The target is NreC, a two-component system response regulator from Mucilaginibacter; the sequence used may cover just one domain.

Target sequence: MYTEKVRTFTKREMEVLDLIGEGFSSKQIAGKLFISINTVETHRRHMLEKMEVKNSMQLIRRATHALLLTESGF

Starting binder, a 119-residue nanobody: QVQLVESGGGVVQPGRSLRLSCAASGFTFSFIVMGWYRQAPGKQRELVAYIDPGGDYPRYADSVKGRFTISRDNSKNTMYLQMNSLKPEDTAVYYCARRESITSRGYYWGQGTQVTVSS

Co-folded model of the target and the binder:
Amino acid sequence: MYTEKVRTFTKREMEVLDLIGEGFSSKQIAGKLFISINTVETHRRHMLEKMEVKNSMQLIRRATHALLLTESGF
Amino acid sequence: QVQLVESGGGVVQPGRSLRLSCAASGFTFSFIVMGWYRQAPGKQRELVAYIDPGGDYPRYADSVKGRFTISRDNSKNTMYLQMNSLKPEDTAVYYCARRESITSRGYYWGQGTQVTVSS
Repeated sequence: MYTEKVRTFTKREMEVLDLIGEGFSSKQIAGKLFISINTVETHRRHMLEKMEVKNSMQLIRRATHALLLTESGF
Repeated sequence: QVQLVESGGGVVQPGRSLRLSCAASGFTFSFIVMGWYRQAPGKQRELVAYIDPGGDYPRYADSVKGRFTISRDNSKNTMYLQMNSLKPEDTAVYYCARRESITSRGYYWGQGTQVTVSS
């Protein structure tokens, strides 16, 4: 279970995760958060590693499920 | 612009079935946890069911387990609630919902569809 790993997501990683979930590209996310595209990709890569998944769709599915398990209700 | 539009509500007798649909637009539906809430008159809005982005892990309130089935068709941007063995206690306005974001606790809501179960 990945509930402990998702608790290690930083505030910035959580912000990037939310924007990935809205379907924005790394360039769009960089613009919205006022950071470089490389920084966005680094956050994405760290989350992929923490969740042990290979792509953004898998990341969204696993991280979303883990976050729901750490919260009270939907 | 996020839009959630429920349909399929109606008036039915106890023991009958209804199927609700929620048509979604304005976001990447296949990335989002979707859910159904309901609100009976004078009561707080309560969770009925929710389903992960892939459609593989439905979850249910105890009061509806075994009777209701949530599902989604990501190719049609639509979520469903199959409601079998309806009881008068199921009478409520049913709302389609998504979280405002993966990490936040706020919601986008549909307008609701009325389900009335009475003899």

The site on the target includes helical residues from Met14 to Glu22 and from Ile60 to Thr70, plus a tail ending in Phe74. Numbering is sequential along each chain, with no antibody scheme applied. Each trial makes one replacement in the binder and compares it with the working design, the best so far. All structures and binding effects are computed rather than measured, and may be mistaken.

## Trial 1: position 103

Q: Is the p.Thr103His variant's predicted binding stronger or weaker?

A: Weaker, so threonine stays. In CDR3, Thr103 rests against target Met14 and hydrogen-bonds to target Asp18 through both side chain and backbone. Histidine yields no reliable model of the complex; its larger ring probably cannot stand in for the small hydroxyl.

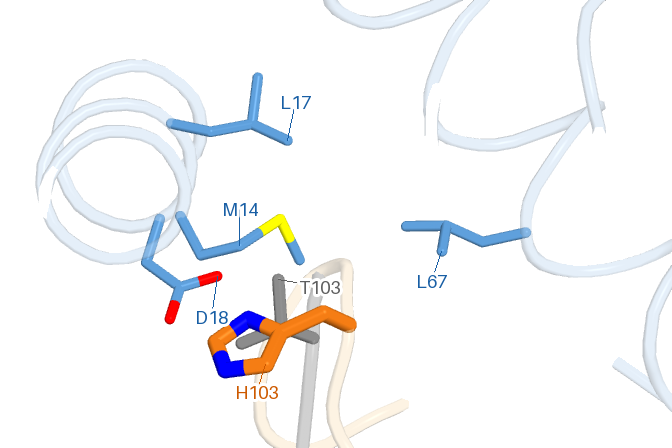
Binder p.Thr103His near target Met14, Leu17 and Asp18, with the old side chain gray, the new one orange and target residues blue. These views use one predicted model apiece and draw its polar contacts as dashes; a bond that most other predictions lack is treated as absent in the text.

## Trial 2: position 31

Q: How does predicted affinity change with p.Phe31Asn?

A: It rises, and Asn31 joins the working design. This CDR1 phenylalanine lies against target Gly21, Gly23 and Met57. Asparagine touches target Gly21 and Ile60 and hydrogen-bonds to the Gly21 backbone, which a phenyl ring cannot do. Elsewhere, binder Tyr50, Tyr57 and Ala97 gain contacts, while binder Val33 leaves target Thr64.

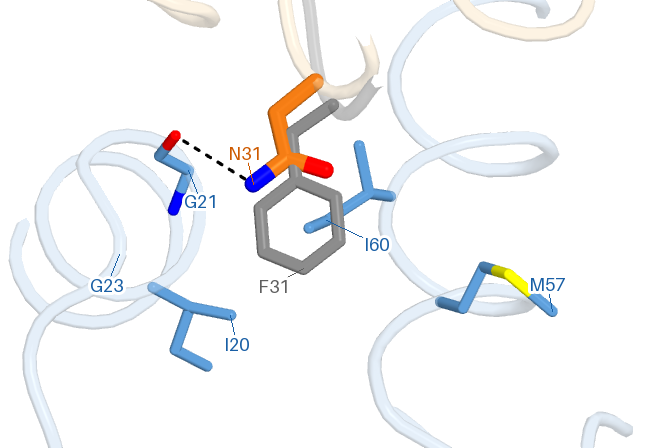
Binder p.Phe31Asn beside target Gly21, Gly23, Met57 and Ile60.

## Trial 3: position 99

Q: Does p.Arg99Glu leave predicted binding better or worse than the working design's?

A: Far worse, and arginine is kept. Arg99 in CDR3 forms a salt bridge with target Glu71 and touches target Phe74. The variant cannot be placed with confidence, plausibly because glutamate turns that attraction into repulsion.

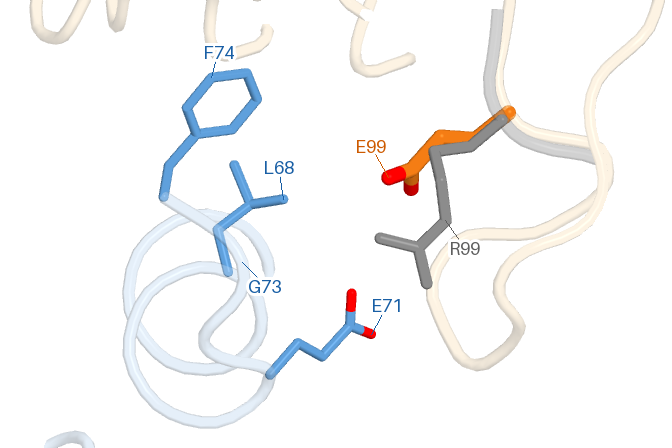
Binder p.Arg99Glu with target Leu68, Glu71 and Phe74.

## Trial 4: position 53

Q: Can you tell me whether p.Pro53Glu damages the interface?

A: Yes, binding is predicted to suffer, so proline remains. Pro53 in CDR2 sits against target Thr64. Glutamate instead touches target Arg61 and hydrogen-bonds to target His65, but binder Asn31, Tyr50 and Tyr57 each lose packing. The rigid proline may help hold its neighbours in place.

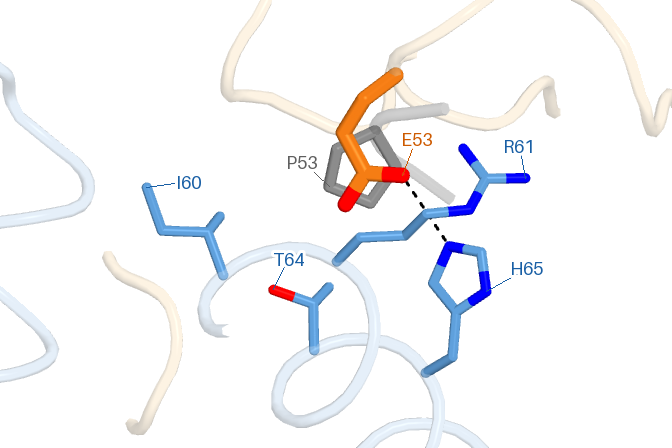
Binder p.Pro53Glu among target Arg61, Thr64 and His65.

## Trial 5: position 102

Q: Does p.Ile102Lys make the binder–target association less stable?

A: Yes, far less stable in the prediction, and isoleucine stays. Ile102 in CDR3 nestles among target Leu17, Ile60 and Thr64, while its backbone hydrogen-bonds to target Asp18. Lysine gives no dependable structure, probably because burying a charge in this largely nonpolar patch is costly.

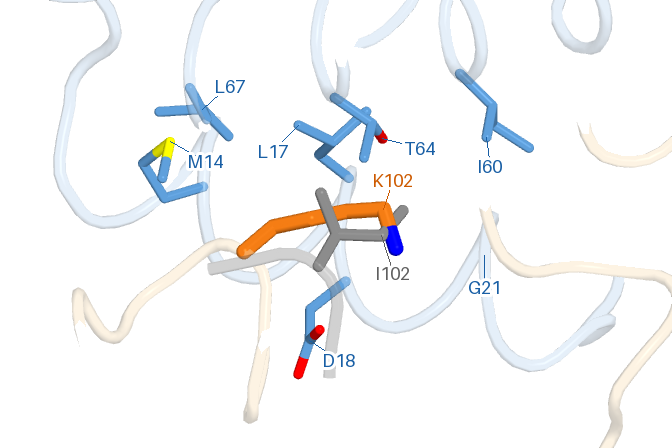
Binder p.Ile102Lys with target Leu17, Asp18, Ile60 and Thr64.

## Trial 6: position 50

Q: Which word fits the p.Tyr50Leu variant's predicted binding: stronger or weaker?

A: Stronger, by a large margin, and Leu50 is carried forward. Tyr50 in CDR2 presses on target Leu68, Gly73 and Phe74, whereas leucine only grazes Leu68 and Phe74. Binder Arg59 now hydrogen-bonds to the target Leu68 backbone and meets Phe74, which parts from binder Val33, Tyr37 and Ala97. The smaller side chain may let the target's tail settle more favourably.

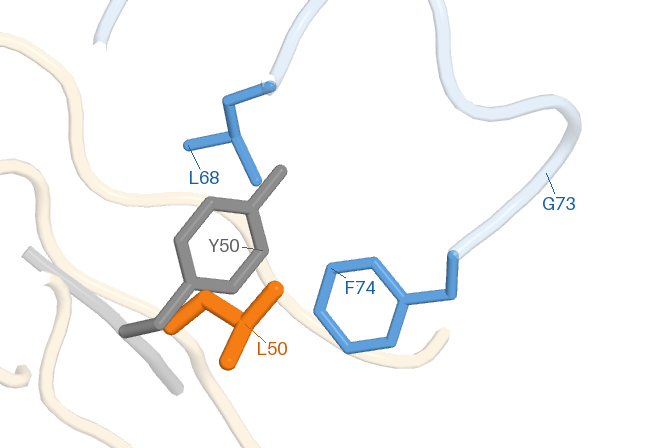
Binder p.Tyr50Leu beside target Leu68, Gly73 and Phe74.

## Trial 7: position 105

Q: What happens to predicted affinity with p.Arg105Gly?

A: It falls, so arginine is retained. Arg105 in CDR3 lies along target Glu71 and forms a salt bridge with it. Glycine makes no lasting contact, and the missing charge pair, perhaps with a floppier loop, is the likely cost.

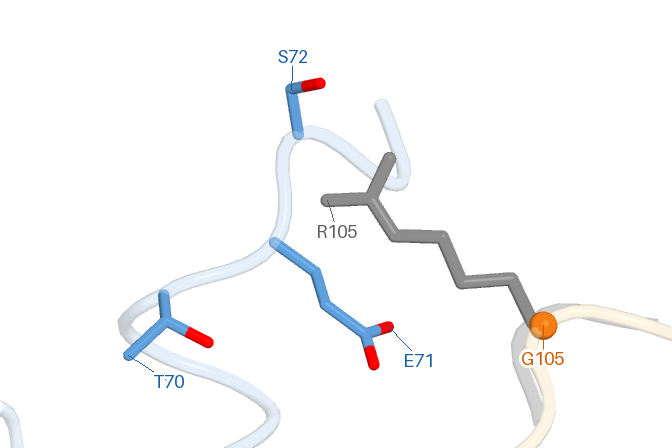
Binder p.Arg105Gly near target Thr70, Glu71 and Ser72.

## Trial 8: position 30

Q: Is the binder expected to bind better or worse with p.Ser30Tyr?

A: Neither; predicted binding is about equal, and serine stays. Both residues merely brush target Arg61 from CDR1, so the added ring apparently finds little to engage.

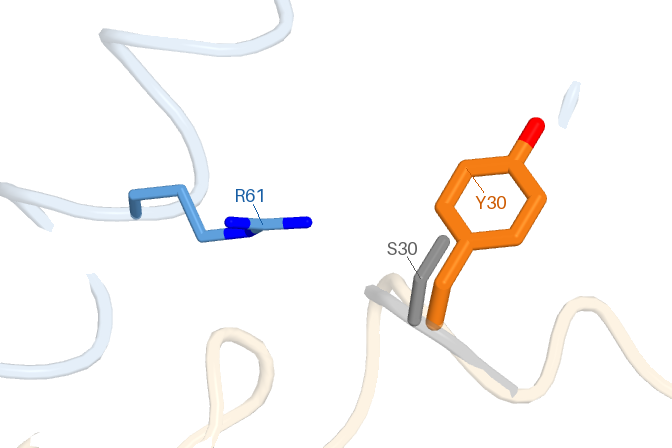
Binder p.Ser30Tyr next to target Arg61.

## Trial 9: position 31

Q: Would you say p.Asn31Phe damages the interface?

A: Yes, predicted binding suffers greatly, and Asn31 remains. Phenylalanine still touches target Gly21 and Ile60 but cannot hydrogen-bond to the Gly21 backbone. Binder Arg59 also loses its bond to target Leu68. Together with trial 2, this suggests that polar bonding matters more than bulk here.

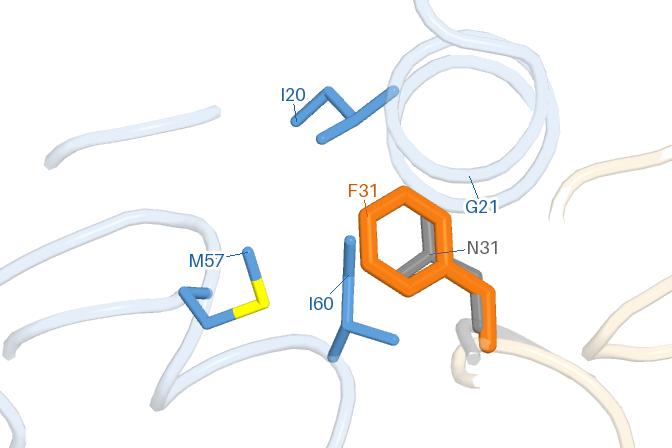
Binder p.Asn31Phe with target Ile20, Gly21, Met57 and Ile60.

## Trial 10: position 28

Q: Does p.Thr28Ile make the association less stable?

A: No, the modelled association becomes more stable, and Ile28 enters the working design. Threonine in CDR1 skims target Gly21 and Glu22; isoleucine does likewise and also brushes target Gly23. Such faint contacts do not explain the gain.

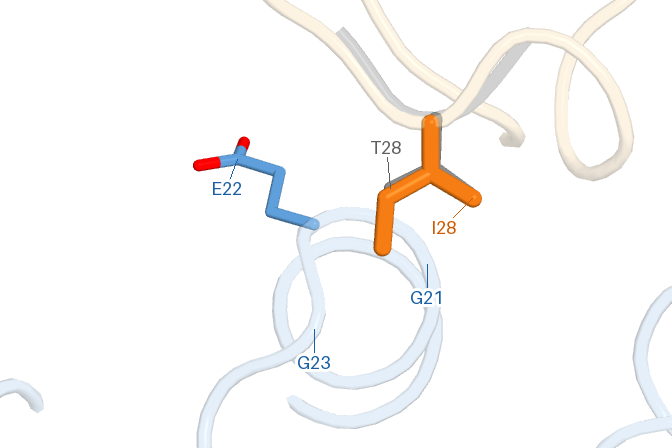
Binder p.Thr28Ile near target Gly21, Glu22 and Gly23.

## Trial 11: position 31

Q: Is computed binding stronger or weaker with p.Asn31Gly?

A: Much weaker, so asparagine is kept. Glycine gives up the hydrogen bond to target Gly21 and the contact with target Ile60, scarcely reaching Gly21 at all. Binder Arg105 loses its salt bridge to target Glu71, and binder Ala61 leaves target Phe74. Asparagine's advantage over phenylalanine thus seems to involve more than being smaller.

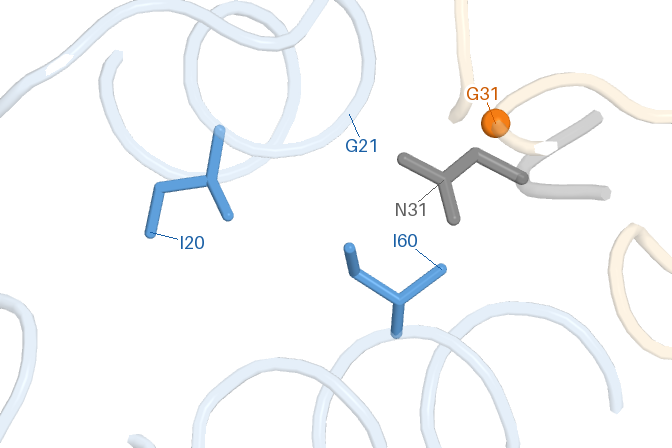
Binder p.Asn31Gly beside target Ile20, Gly21 and Ile60.

## Trial 12: position 50

Q: How would you describe the change in predicted affinity from p.Leu50Tyr?

A: It falls sharply, and leucine stays. Leu50 by now rests on target Phe74. Tyrosine contacts target Leu68, Gly73 and Phe74, and binder Val33, Tyr37 and Ala97 regain Phe74. However, binder Arg59 and Ala61 lose that ring, and Arg59 its bond to target Leu68. As in trial 6, the arrangement around the tail appears to matter more than the amount of contact.

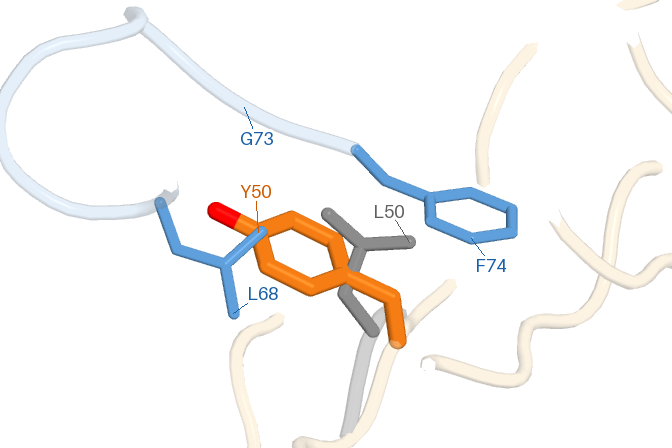
Binder p.Leu50Tyr with target Leu68, Gly73 and Phe74.

## Trial 13: position 58

Q: With p.Pro58Thr, is the nanobody expected to hold the target better or worse than the working design does?

A: Neither; computed binding is about equal, and proline remains. Neither residue at this CDR2 position holds a contact with the target. Binder Leu50 shifts from target Phe74 to Leu68, and binder Tyr57 picks up target Leu68 and Leu69, with no evident net benefit.

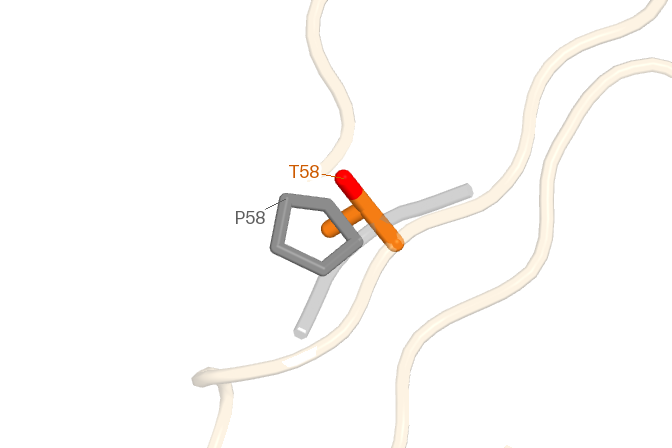
Binder p.Pro58Thr, with no target residue near enough to be drawn.

## Trial 14: position 102

Q: Could you tell me whether p.Ile102Glu harms the interface?

A: Yes, binding is expected to suffer badly, so Ile102 is retained. Isoleucine fits against target Leu17, Ile60 and Thr64, while the glutamate variant has no trustworthy placement. Nearby target Asp18 might repel it, but since lysine also fares poorly, lost nonpolar packing is the likelier shared cause.

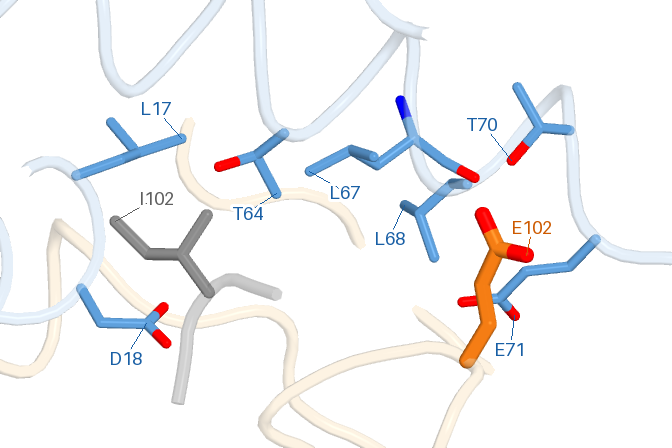
Binder p.Ile102Glu, laid onto the earlier design's pose, near target Leu17, Asp18, Thr64 and Leu67.

## Trial 15: position 59

Q: Does p.Arg59Lys destabilize the complex?

A: No, predicted stability is about the same, and arginine stays. In CDR2, lysine preserves the contact with target Phe74 but drops the hydrogen bond to the target Leu68 backbone, and binder Ala61 leaves Phe74. That bond therefore looks dispensable, and is unlikely by itself to explain the results at binder position 50.

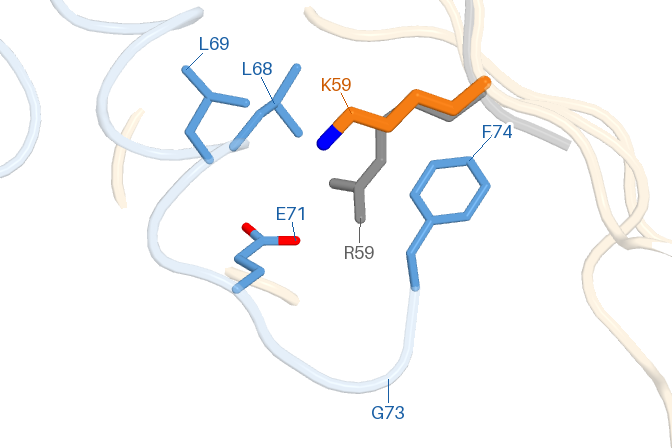
Binder p.Arg59Lys among target Leu68, Glu71 and Phe74.

## Trial 16: position 54

Q: Is the p.Gly54Arg variant's modelled binding stronger or weaker?

A: Weaker, so glycine is kept. Gly54 in CDR2 only just reaches target Arg61. Arginine lies against that residue, bringing two positive charges together, and their repulsion probably outweighs the added contact.

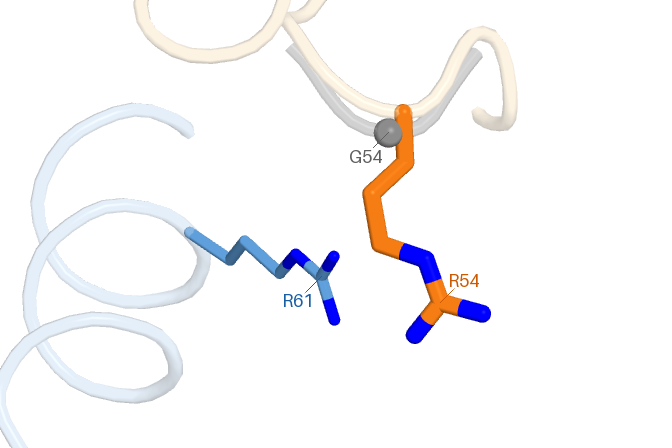
Binder p.Gly54Arg next to target Arg61.

## The overall best

The best design carries p.Thr28Ile/p.Phe31Asn/p.Tyr50Leu. It is predicted to bind far better than the starting nanobody, and its interface is modelled with confidence.

Final sequence: QVQLVESGGGVVQPGRSLRLSCAASGFIFSNIVMGWYRQAPGKQRELVALIDPGGDYPRYADSVKGRFTISRDNSKNTMYLQMNSLKPEDTAVYYCARRESITSRGYYWGQGTQVTVSS

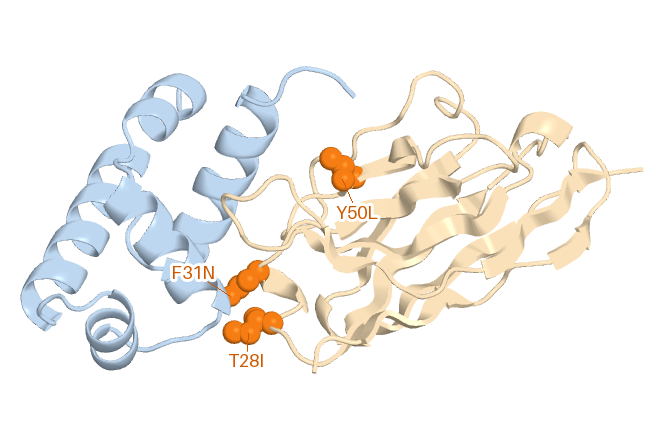
The whole final complex, with the target pale blue, the binder pale orange and the side chains that differ from the start as orange spheres.

## What this target wants

The predictions favour a CDR3 that matches both the nonpolar and the acidic parts of the site. Binder Ile102 supplies a hydrophobic side chain for target Leu17, Ile60 and Thr64. The small hydroxyl residues Thr103 and Ser101 (the latter untested) hydrogen-bond to target Asp18, while binder Arg99 and Arg105 offer positive charge to target Glu71.

Elsewhere in the binder, they favour asparagine at 31 to bond with the target Gly21 backbone, leucine over tyrosine at 50 beside target Phe74, and proline at 53 against target Thr64. Isoleucine at 28 helps for unclear reasons. Position 59 accepts arginine or lysine, and the replacements tried at 30 and 58 make little difference.

The predictions argue against a charge at binder position 102, histidine at 103, glutamate at 99 or 53, glycine at 105, phenylalanine or glycine at 31, and arginine at 54, where it faces target Arg61.